# Fitting a nanobody to a helical face of an NAD(P)-binding domain

This site asks a binder to cover nonpolar side chains while accommodating the charged ones beside them. It belongs to an NAD(P)-binding domain-containing protein from flowering plants (Mesangiospermae), and combines a helical face bearing alanine, valine, methionine and tyrosine with a short strand and loops carrying lysine and arginine.

Target sequence: MLLFHGNLDQFYKADRGAHNYYLEKGIVDGRPDHILNLIHYEDAASLSVAIMKKKFRGQIYLGCDDHPLSRQEMMDLVNKSGKFSKKFDKFTGTDGPLGKRLSNTRTRQEVGWEPKYPSFARFLESRI

Starting nanobody (VHH): EVQLVESGGGLVQAGGSLRLSCVASGITVIDSIMAWYRQPPGNERDWVATIFEDLEFYADSVKGRFTVSRDNAKNTLYLQMNSLEPEDTATYYCWDFQHLIWGQGTLVTVSS

The predicted pose of the binder on its target:
């Protein structure tokens, strides 16, 4: 069984995901230190297919990239990249869950799968 | 509550075509990793196709014959099956990877 932590906030591409939502809002009432366990949408799809082919039963695999990061770290990367037409302003919240840093080590080892984009930072570097 | 309802199965002659539908409620199909599986009589469920965003993946046994697609307005996943063979006889299921839920299935029988 494949478990993606979080719903729409987890999957990303250039114009989809938490970073795009935050850019559109500009100022977000959420805690900046909340941890996100992201995965690029190509990697989510390829991982899903890899798991389906193995026909494992009773197994749980985490579907995330190699590098959890906070909301603040993600938006600092977005602003620094120069690859978006908008700039993110700030998070204003102090409440809500902190989240957890998840590991994809078992997923990579047992499924024999590696993310094309091991981190959000590496994805941003690959854009021109 | 998430529900998936397959339809469009039936009896078809070899070489024929069918289009299966999976109507979803409680999720948005365009935002989800969706798949088709099939279970031949007396056998395990086998993966057929997966769709997510602009990405499509197919099992080798159906490549070039089957096409997965969706219609956002109807929140519906499709499987277009062409050049059907008796080996395609199975109950076909749709699957939602985010909620880990199956539909009830729709039977496809391909006669020689």
């Amino acid at each position: 069984m494949l478990l993606f932590h979080g719903n729409l906030d987890q999957f990303y591409k250039a114009d989809r995901g938490a970073h795009n939502y935050y850019l559109e809002k500009g100022i977000v009432d959420g805690r900046p230190d909340h941890i996100l366990n992201l995965i690029h949408y190509e990697d989510a799809a390829s991982l899903s297919v890899a798991i389906m082919k193995k026909k494992f039963r009773g197994q749980i695999y985490l579907g995330c990239d190699d590098h959890p990061l906070s909301r603040q770290e993600m938006m600092d990367l977005v602003n620094k990249s120069g690859k978006f037409s908008k700039k993110f302003d700030k998070f204003t919240g102090t409440d809500g869950p902190l989240g957890k840093r998840l590991s994809n080590t078992r997923t990579r080892q047992e499924v024999g799968w590696e993310p094309k984009y091991p981190s959000f930072a590496r994805f941003l570097e690959s854009r021109i | 509550e998430v529900q998936l309802v397959e339809s469009g199965g039936g009896l078809v002659q070899a070489g024929g075509s069918l289009r299966l539908s999976c109507v979803a409620s409680g999720i948005t199909v365009i935002d989800s990793i969706m798949a088709w599986y099939r279970q031949p009589p007396g056998n395990e469920r086998d993966w057929v196709a997966t769709i997510f965003e602009d990405l499509e993946f197919y099992a080798d046994s159906v490549k070039g014959r089957f096409t997965v697609s969706r219609d956002n307005a109807k929140n519906t996943l499709y499987l277009q099956m062409n050049s059907l063979e008796p080996e395609d006889t199975a109950t076909y299921y749709c699957w939602d990877f985010q909620h880990l839920i199956w539909g009830q299935g729709t039977l496809v029988t391909v006669s020689s």

Every structure and every verdict on binding here is computed, not measured. Numbering runs sequentially along each chain and follows no antibody scheme. All swaps are in the binder, and each round starts from the running best.

At the start, the binder's CDR2 lies along the target helix from Y41 to M52, while CDR1 reaches target L8 and R16. Binder F97 in CDR3 joins framework residues Y37 and W47 around target M52, and binder D46 forms a salt bridge with target K55.

## The outer edge of CDR3

The first round tests H99K. All told, the variant is predicted to bind about as well as the starting design, which stays the running best. Neither histidine nor lysine makes a lasting contact from this CDR3 position, so the added charge appears to have no partner.

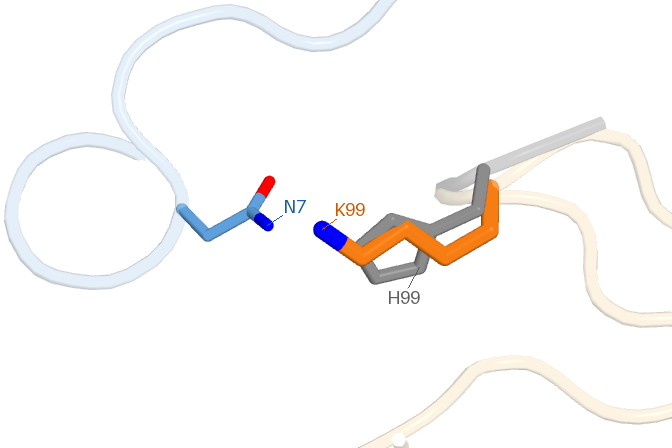
H99K near target N7, with the old side chain in gray, the new one in orange and the target in blue. Here and below, any dashes link polar atoms that lie close in one sampled model; the text counts only contacts that most of the models share.

## CDR2 around target Y41

The next swap is E53W. Its predicted outcome for engagement of the target is an improvement, and it enters the running best. The glutamate forms salt bridges with target K13 and R16 and touches target Y41. Tryptophan gives up those bridges and spreads across target F11, Y12, K13, R16 and Y41.

A broad ring probably suits this mix of aromatic groups and long lysine and arginine stems. Target R16 also keeps a charged partner, since binder D31 trades its backbone hydrogen bond to that residue for a salt bridge.

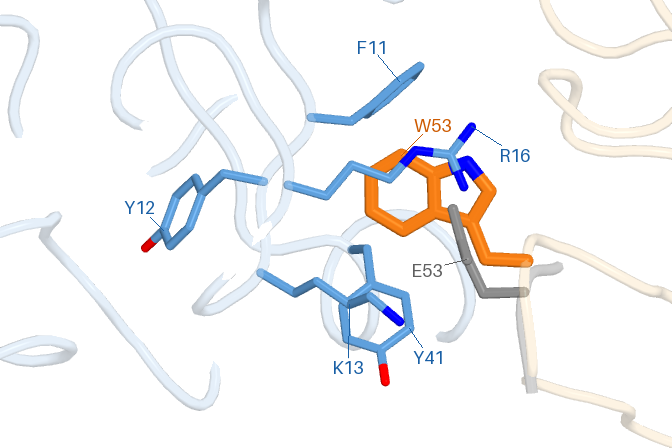
E53W with target F11, Y12, K13, R16 and Y41.

The L55F variant is expected to keep roughly the affinity of the running best, and is not carried forward. Leucine rests on target Y41 and E42, and phenylalanine adds target H40. Other helix contacts appear, but binder D31 loses target L8 and R16, so gains and losses may cancel.

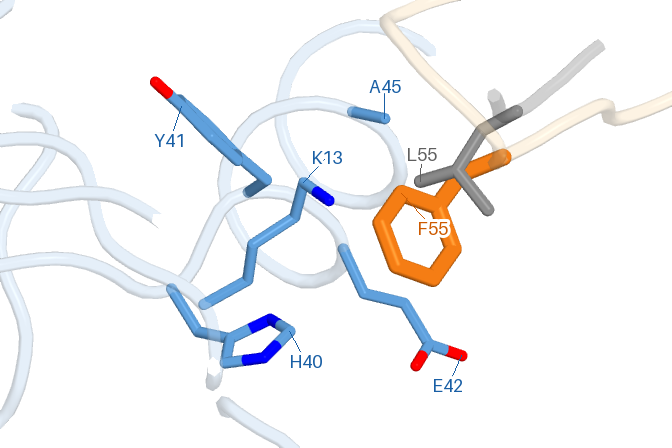
L55F with target K13, H40, Y41, E42 and A45.

## CDR3 between helix and strand

For F97R/Q98W, the predicted direction of binding is steeply downward, and the pair is dropped. Binder F97 sits against target S48 and M52, whereas arginine only grazes the serine. Binder Q98 touches target F11, whereas tryptophan just brushes target F4. Placing a charge by a largely nonpolar patch is a plausible cost, although this round cannot separate the two swaps.

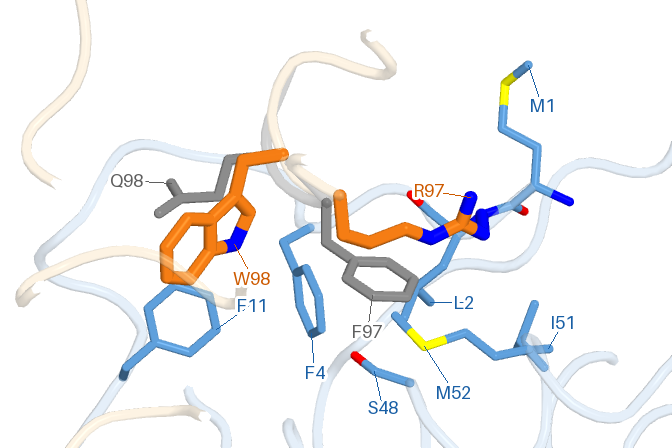
F97R/Q98W with target M1, L2, F4, F11, S48, I51 and M52.

## The CDR2 aromatics

Set against the running best, F57W is predicted to bind worse, so phenylalanine stays. Both rings lie on target A45 and V49, and the contacts do not explain the difference.

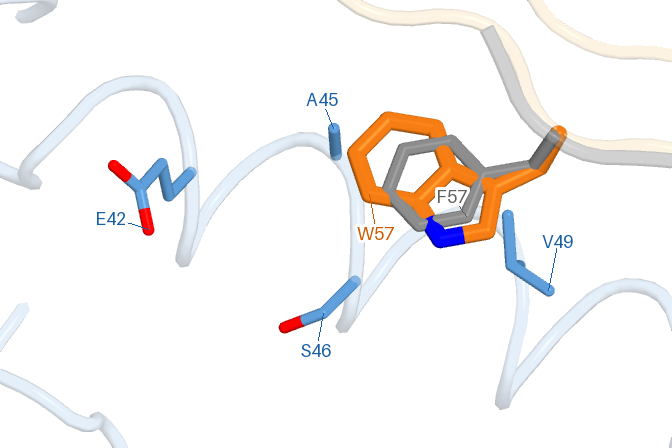
F57W with target E42, A45, S46 and V49.

According to the structural model, F52I greatly decreases binding, and it is set aside. Phenylalanine spans target F11, Y41 and A45, linking a loop to the helix. The isoleucine variant cannot be placed reliably on the target, so its contacts are unknown. A shorter, branched side chain may be unable to stand in for the flat ring.

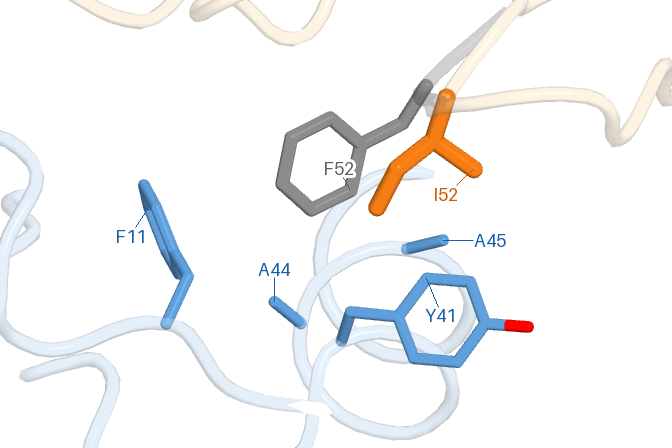
F52I laid onto the earlier design's pose, with target F11, Y41, A44 and A45.

The following round tests W53Q. All told, this variant is predicted to bind far more weakly, and tryptophan remains. Of the surface the ring covers, glutamine reaches only target Y41, and the bridge from binder D31 to target R16 also disappears. Glutamine offers neither the area of tryptophan nor the charge of glutamate, which may account for the size of the loss.

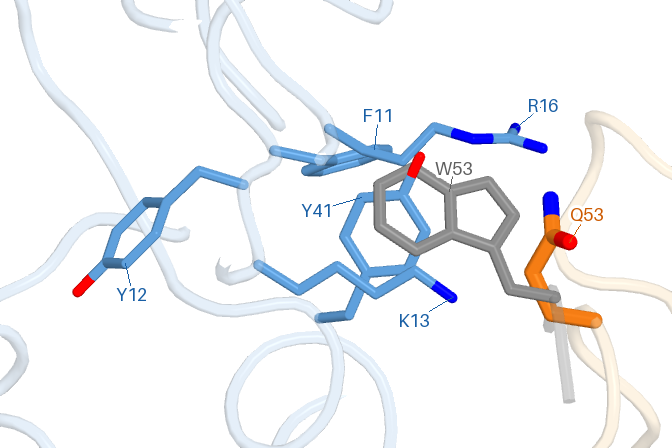
W53Q with target F11, Y12, K13, R16 and Y41.

For F52W, the computed outcome for binding is a large loss, leaving the running best unchanged. Tryptophan retains target F11, Y41 and A45 and adds target A44. Around it, however, binder I33 loses target A44, binder W53 loses target F11, and binder D31 loses target L8. Taken with F52I, this suggests a space fitted to phenylalanine, where extra bulk displaces neighbors.

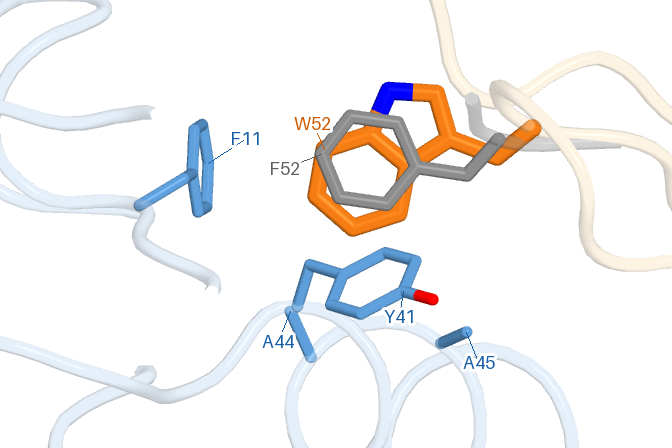
F52W with target F11, Y41, A44 and A45.

The F57Y variant is expected to gain affinity, and it becomes the running best. Tyrosine holds the contacts with target A45 and V49 and extends to target S46. Its hydroxyl may suit that polar neighbor, although no hydrogen bond is modelled. Given the result with tryptophan, a single ring seems the better shape here.

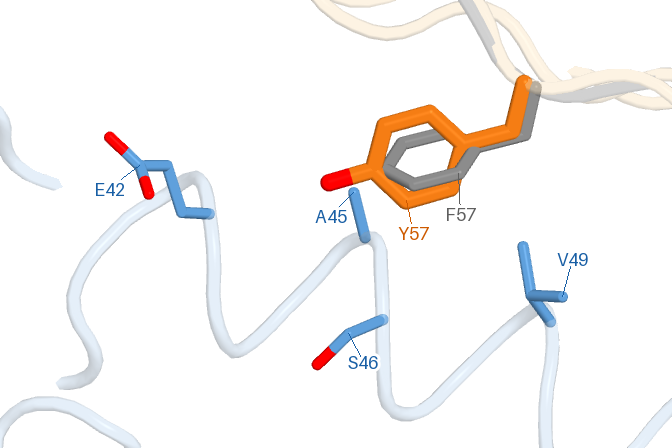
F57Y with target E42, A45, S46 and V49.

## The basic loop and the base of CDR3

With D31E/W95M, predicted binding moves upward, and both swaps are carried forward. In CDR1, glutamate keeps the salt bridge to target R16 but lacks aspartate's contact with target L8. In CDR3, tryptophan touches target M1, while methionine has no stable partner.

Elsewhere, binder A35 and T50 gain contact with target M52, and binder I33 with target S48, as some loop contacts fall away. Removing a bulky ring may let the binder settle against the helix, but neither swap can be credited alone.

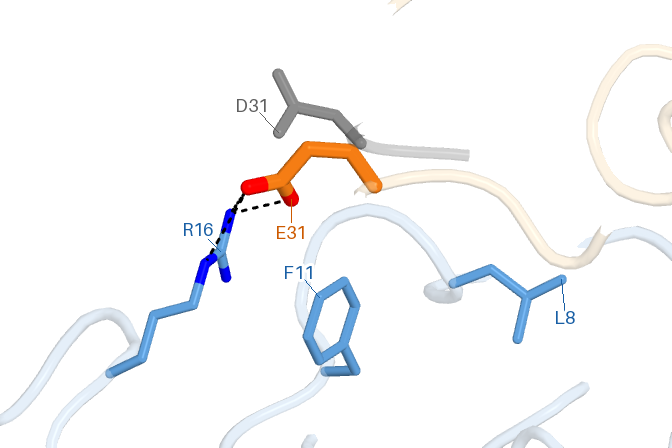
D31E with target L8, F11 and R16.

The E31D/D54W variant is compared next. Its modelled binding is judged worse, and it is discarded. Either acid at binder position 31 bridges to target R16. In CDR2, tryptophan lies against target K13 and Y41 but forfeits aspartate's hydrogen bond to that tyrosine, and binder W53 loses target F11 and K13. The adjacent tryptophans may compete for one surface, though the reversion at position 31 could also contribute.

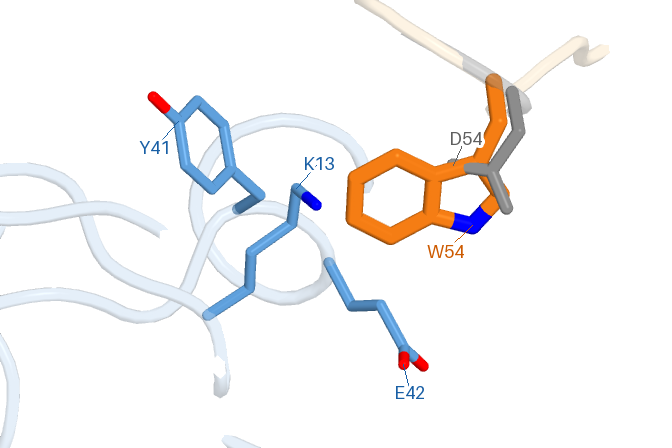
D54W with target K13, Y41 and E42.

## Nonpolar contacts across the CDRs

According to the model, F52L/F97L sharply decreases binding, so both phenylalanines stay. Leucine at binder position 52 keeps target F11 and Y41 but misses target A45. Binder F97 by now covers target F4, S48, I51 and M52, of which leucine reaches only the methionine. Both swaps preserve nonpolar character, suggesting that reach and shape matter at one or both positions.

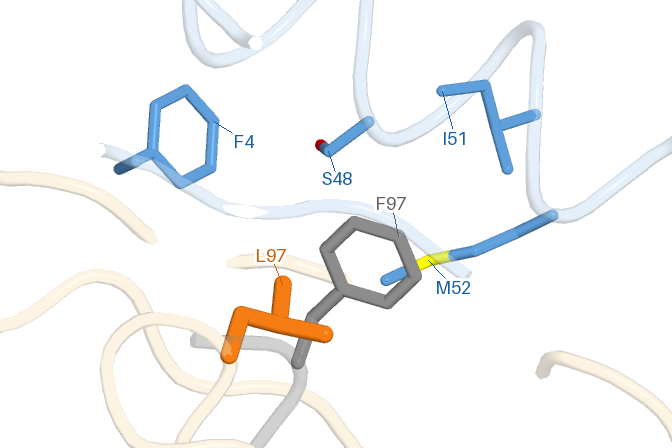
F97L with target F4, S48, I51 and M52.

Another round pairs CDR1 and CDR3 in I33H/F97M. All told, the variant is predicted to bind much more weakly, and it is not kept. Isoleucine touches target L8, A44 and S48, while the more polar histidine touches target F4 and A44. Methionine only skims target L2, F4 and S48, and binder A35 and T50 both lose target M52. Looser coverage of the helix is a likely cause, with each swap's share unresolved.

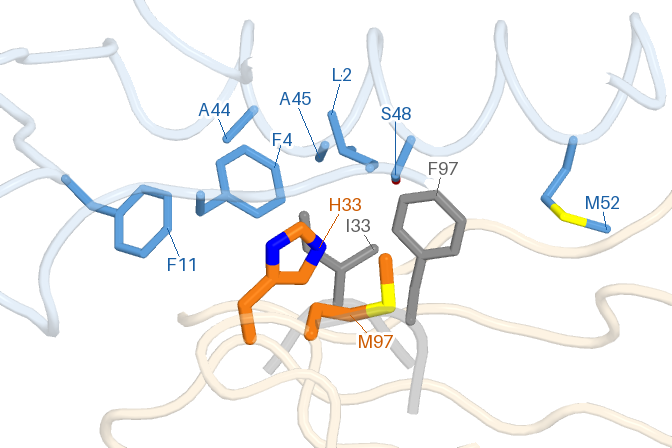
I33H/F97M with target L2, F4, F11, A44, A45, S48 and M52.

## The helix from target Y41 to M52

Tried on the present running best, L55F is expected to lose affinity, and leucine stays. Both side chains contact target Y41 and E42, with no added contact to target H40 this time. Binder Y57 regains target S46, but binder E31 loses its bridge to target R16, and binder I33 and W53 lose target A44 and F11 respectively. The same swap was about neutral earlier, so its effect appears to depend on the surrounding sequence.

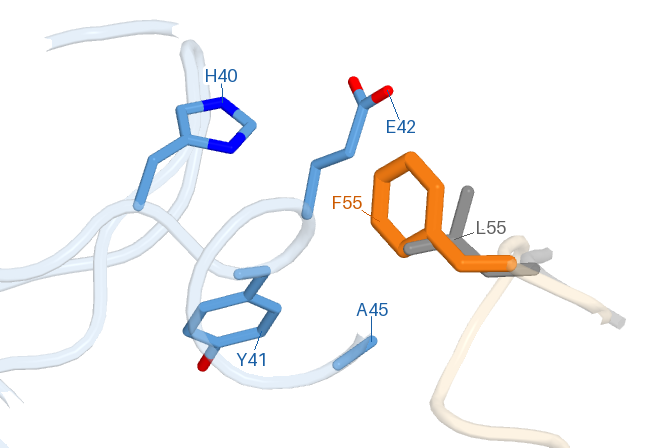
L55F with target H40, Y41, E42 and A45.

For T50I in CDR2, the computed direction of binding is downward, and threonine is retained. Threonine touches target V49 and M52, while isoleucine keeps only the latter. Binder I33 and F52 also lose helix contacts, which a new bridge from binder D54 to target K13 apparently does not offset. The larger side chain may hold the binder off the helix.

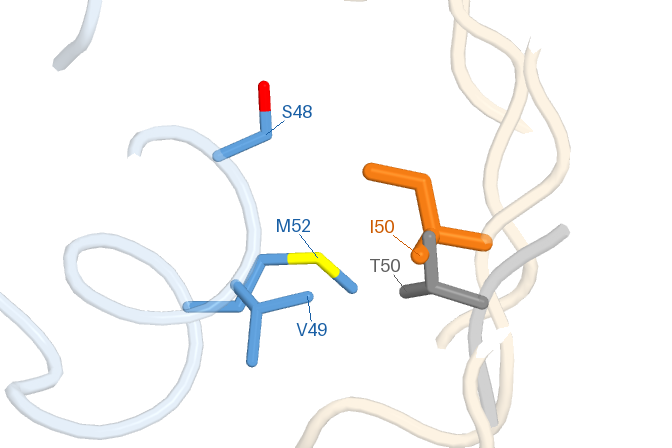
T50I with target S48, V49 and M52.

Weighed against the running best, the CDR3 pair F97Y/L100I is predicted to bind worse and is left out. Tyrosine keeps target S48, I51 and M52 but loses target F4. Leucine touches target M1 and L3, whereas isoleucine finds no lasting contact. Both changes withdraw from the target's N-terminal strand, so either could contribute.

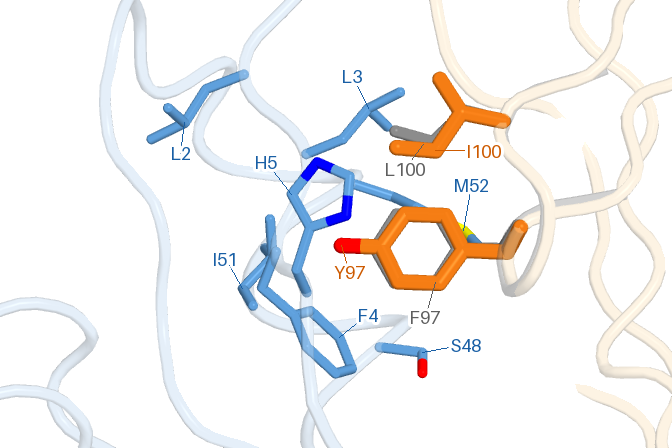
F97Y/L100I with target L2, L3, F4, H5, S48, I51 and M52.

In CDR1, A35G is judged worse for predicted binding, and alanine stays. Its methyl group touches target M52, a contact glycine cannot maintain, and binder I33 also loses target S48. A small cavity or a more flexible backbone could explain the cost.

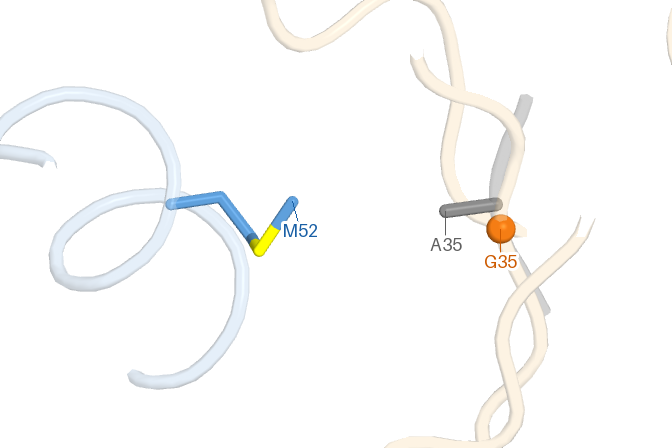
A35G with target M52.

## The whole interface

The overall best is D31E/E53W/F57Y/W95M. It is predicted to bind far better than the starting design, and its interface is modelled with confidence.

Final sequence: EVQLVESGGGLVQAGGSLRLSCVASGITVIESIMAWYRQPPGNERDWVATIFWDLEYYADSVKGRFTVSRDNAKNTLYLQMNSLEPEDTATYYCMDFQHLIWGQGTLVTVSS

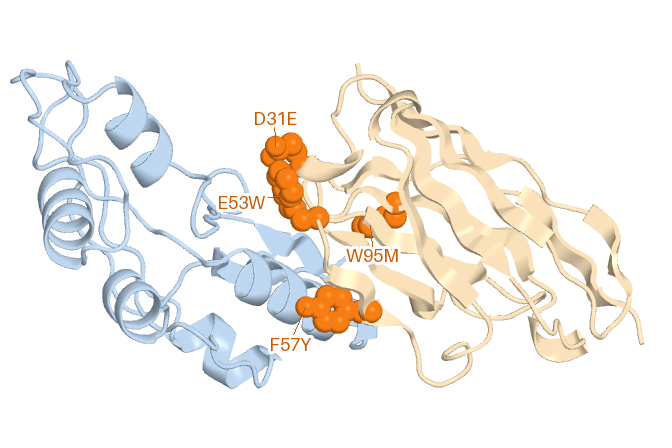
The final complex, with the target in pale blue, the binder in pale orange and side chains that differ from the start as orange spheres.

Along the target helix, the predictions favor closely fitted side chains. Binder position 52 prefers phenylalanine to either isoleucine or tryptophan, and position 57 prefers tyrosine over target A45 and V49. Phenylalanine also looks best at binder position 97, spanning helix and strand, though it was only ever replaced alongside another swap. Near target M52, small residues such as binder A35 and T50 are favored, beside framework Y37 and W47, which remain untested.

At the target's basic loop, the predictions favor tryptophan at binder position 53 and an acid at position 31 to pair with target R16, with glutamate supported only together with binder M95. They also lean toward keeping binder D54 for its hydrogen bond, and I33, L55 and L100 for nonpolar contact. They argue against trimming side chains that already reach the target, and against added bulk at binder positions 50, 52 and probably 54 and 55, where a larger residue costs its neighbors their contacts.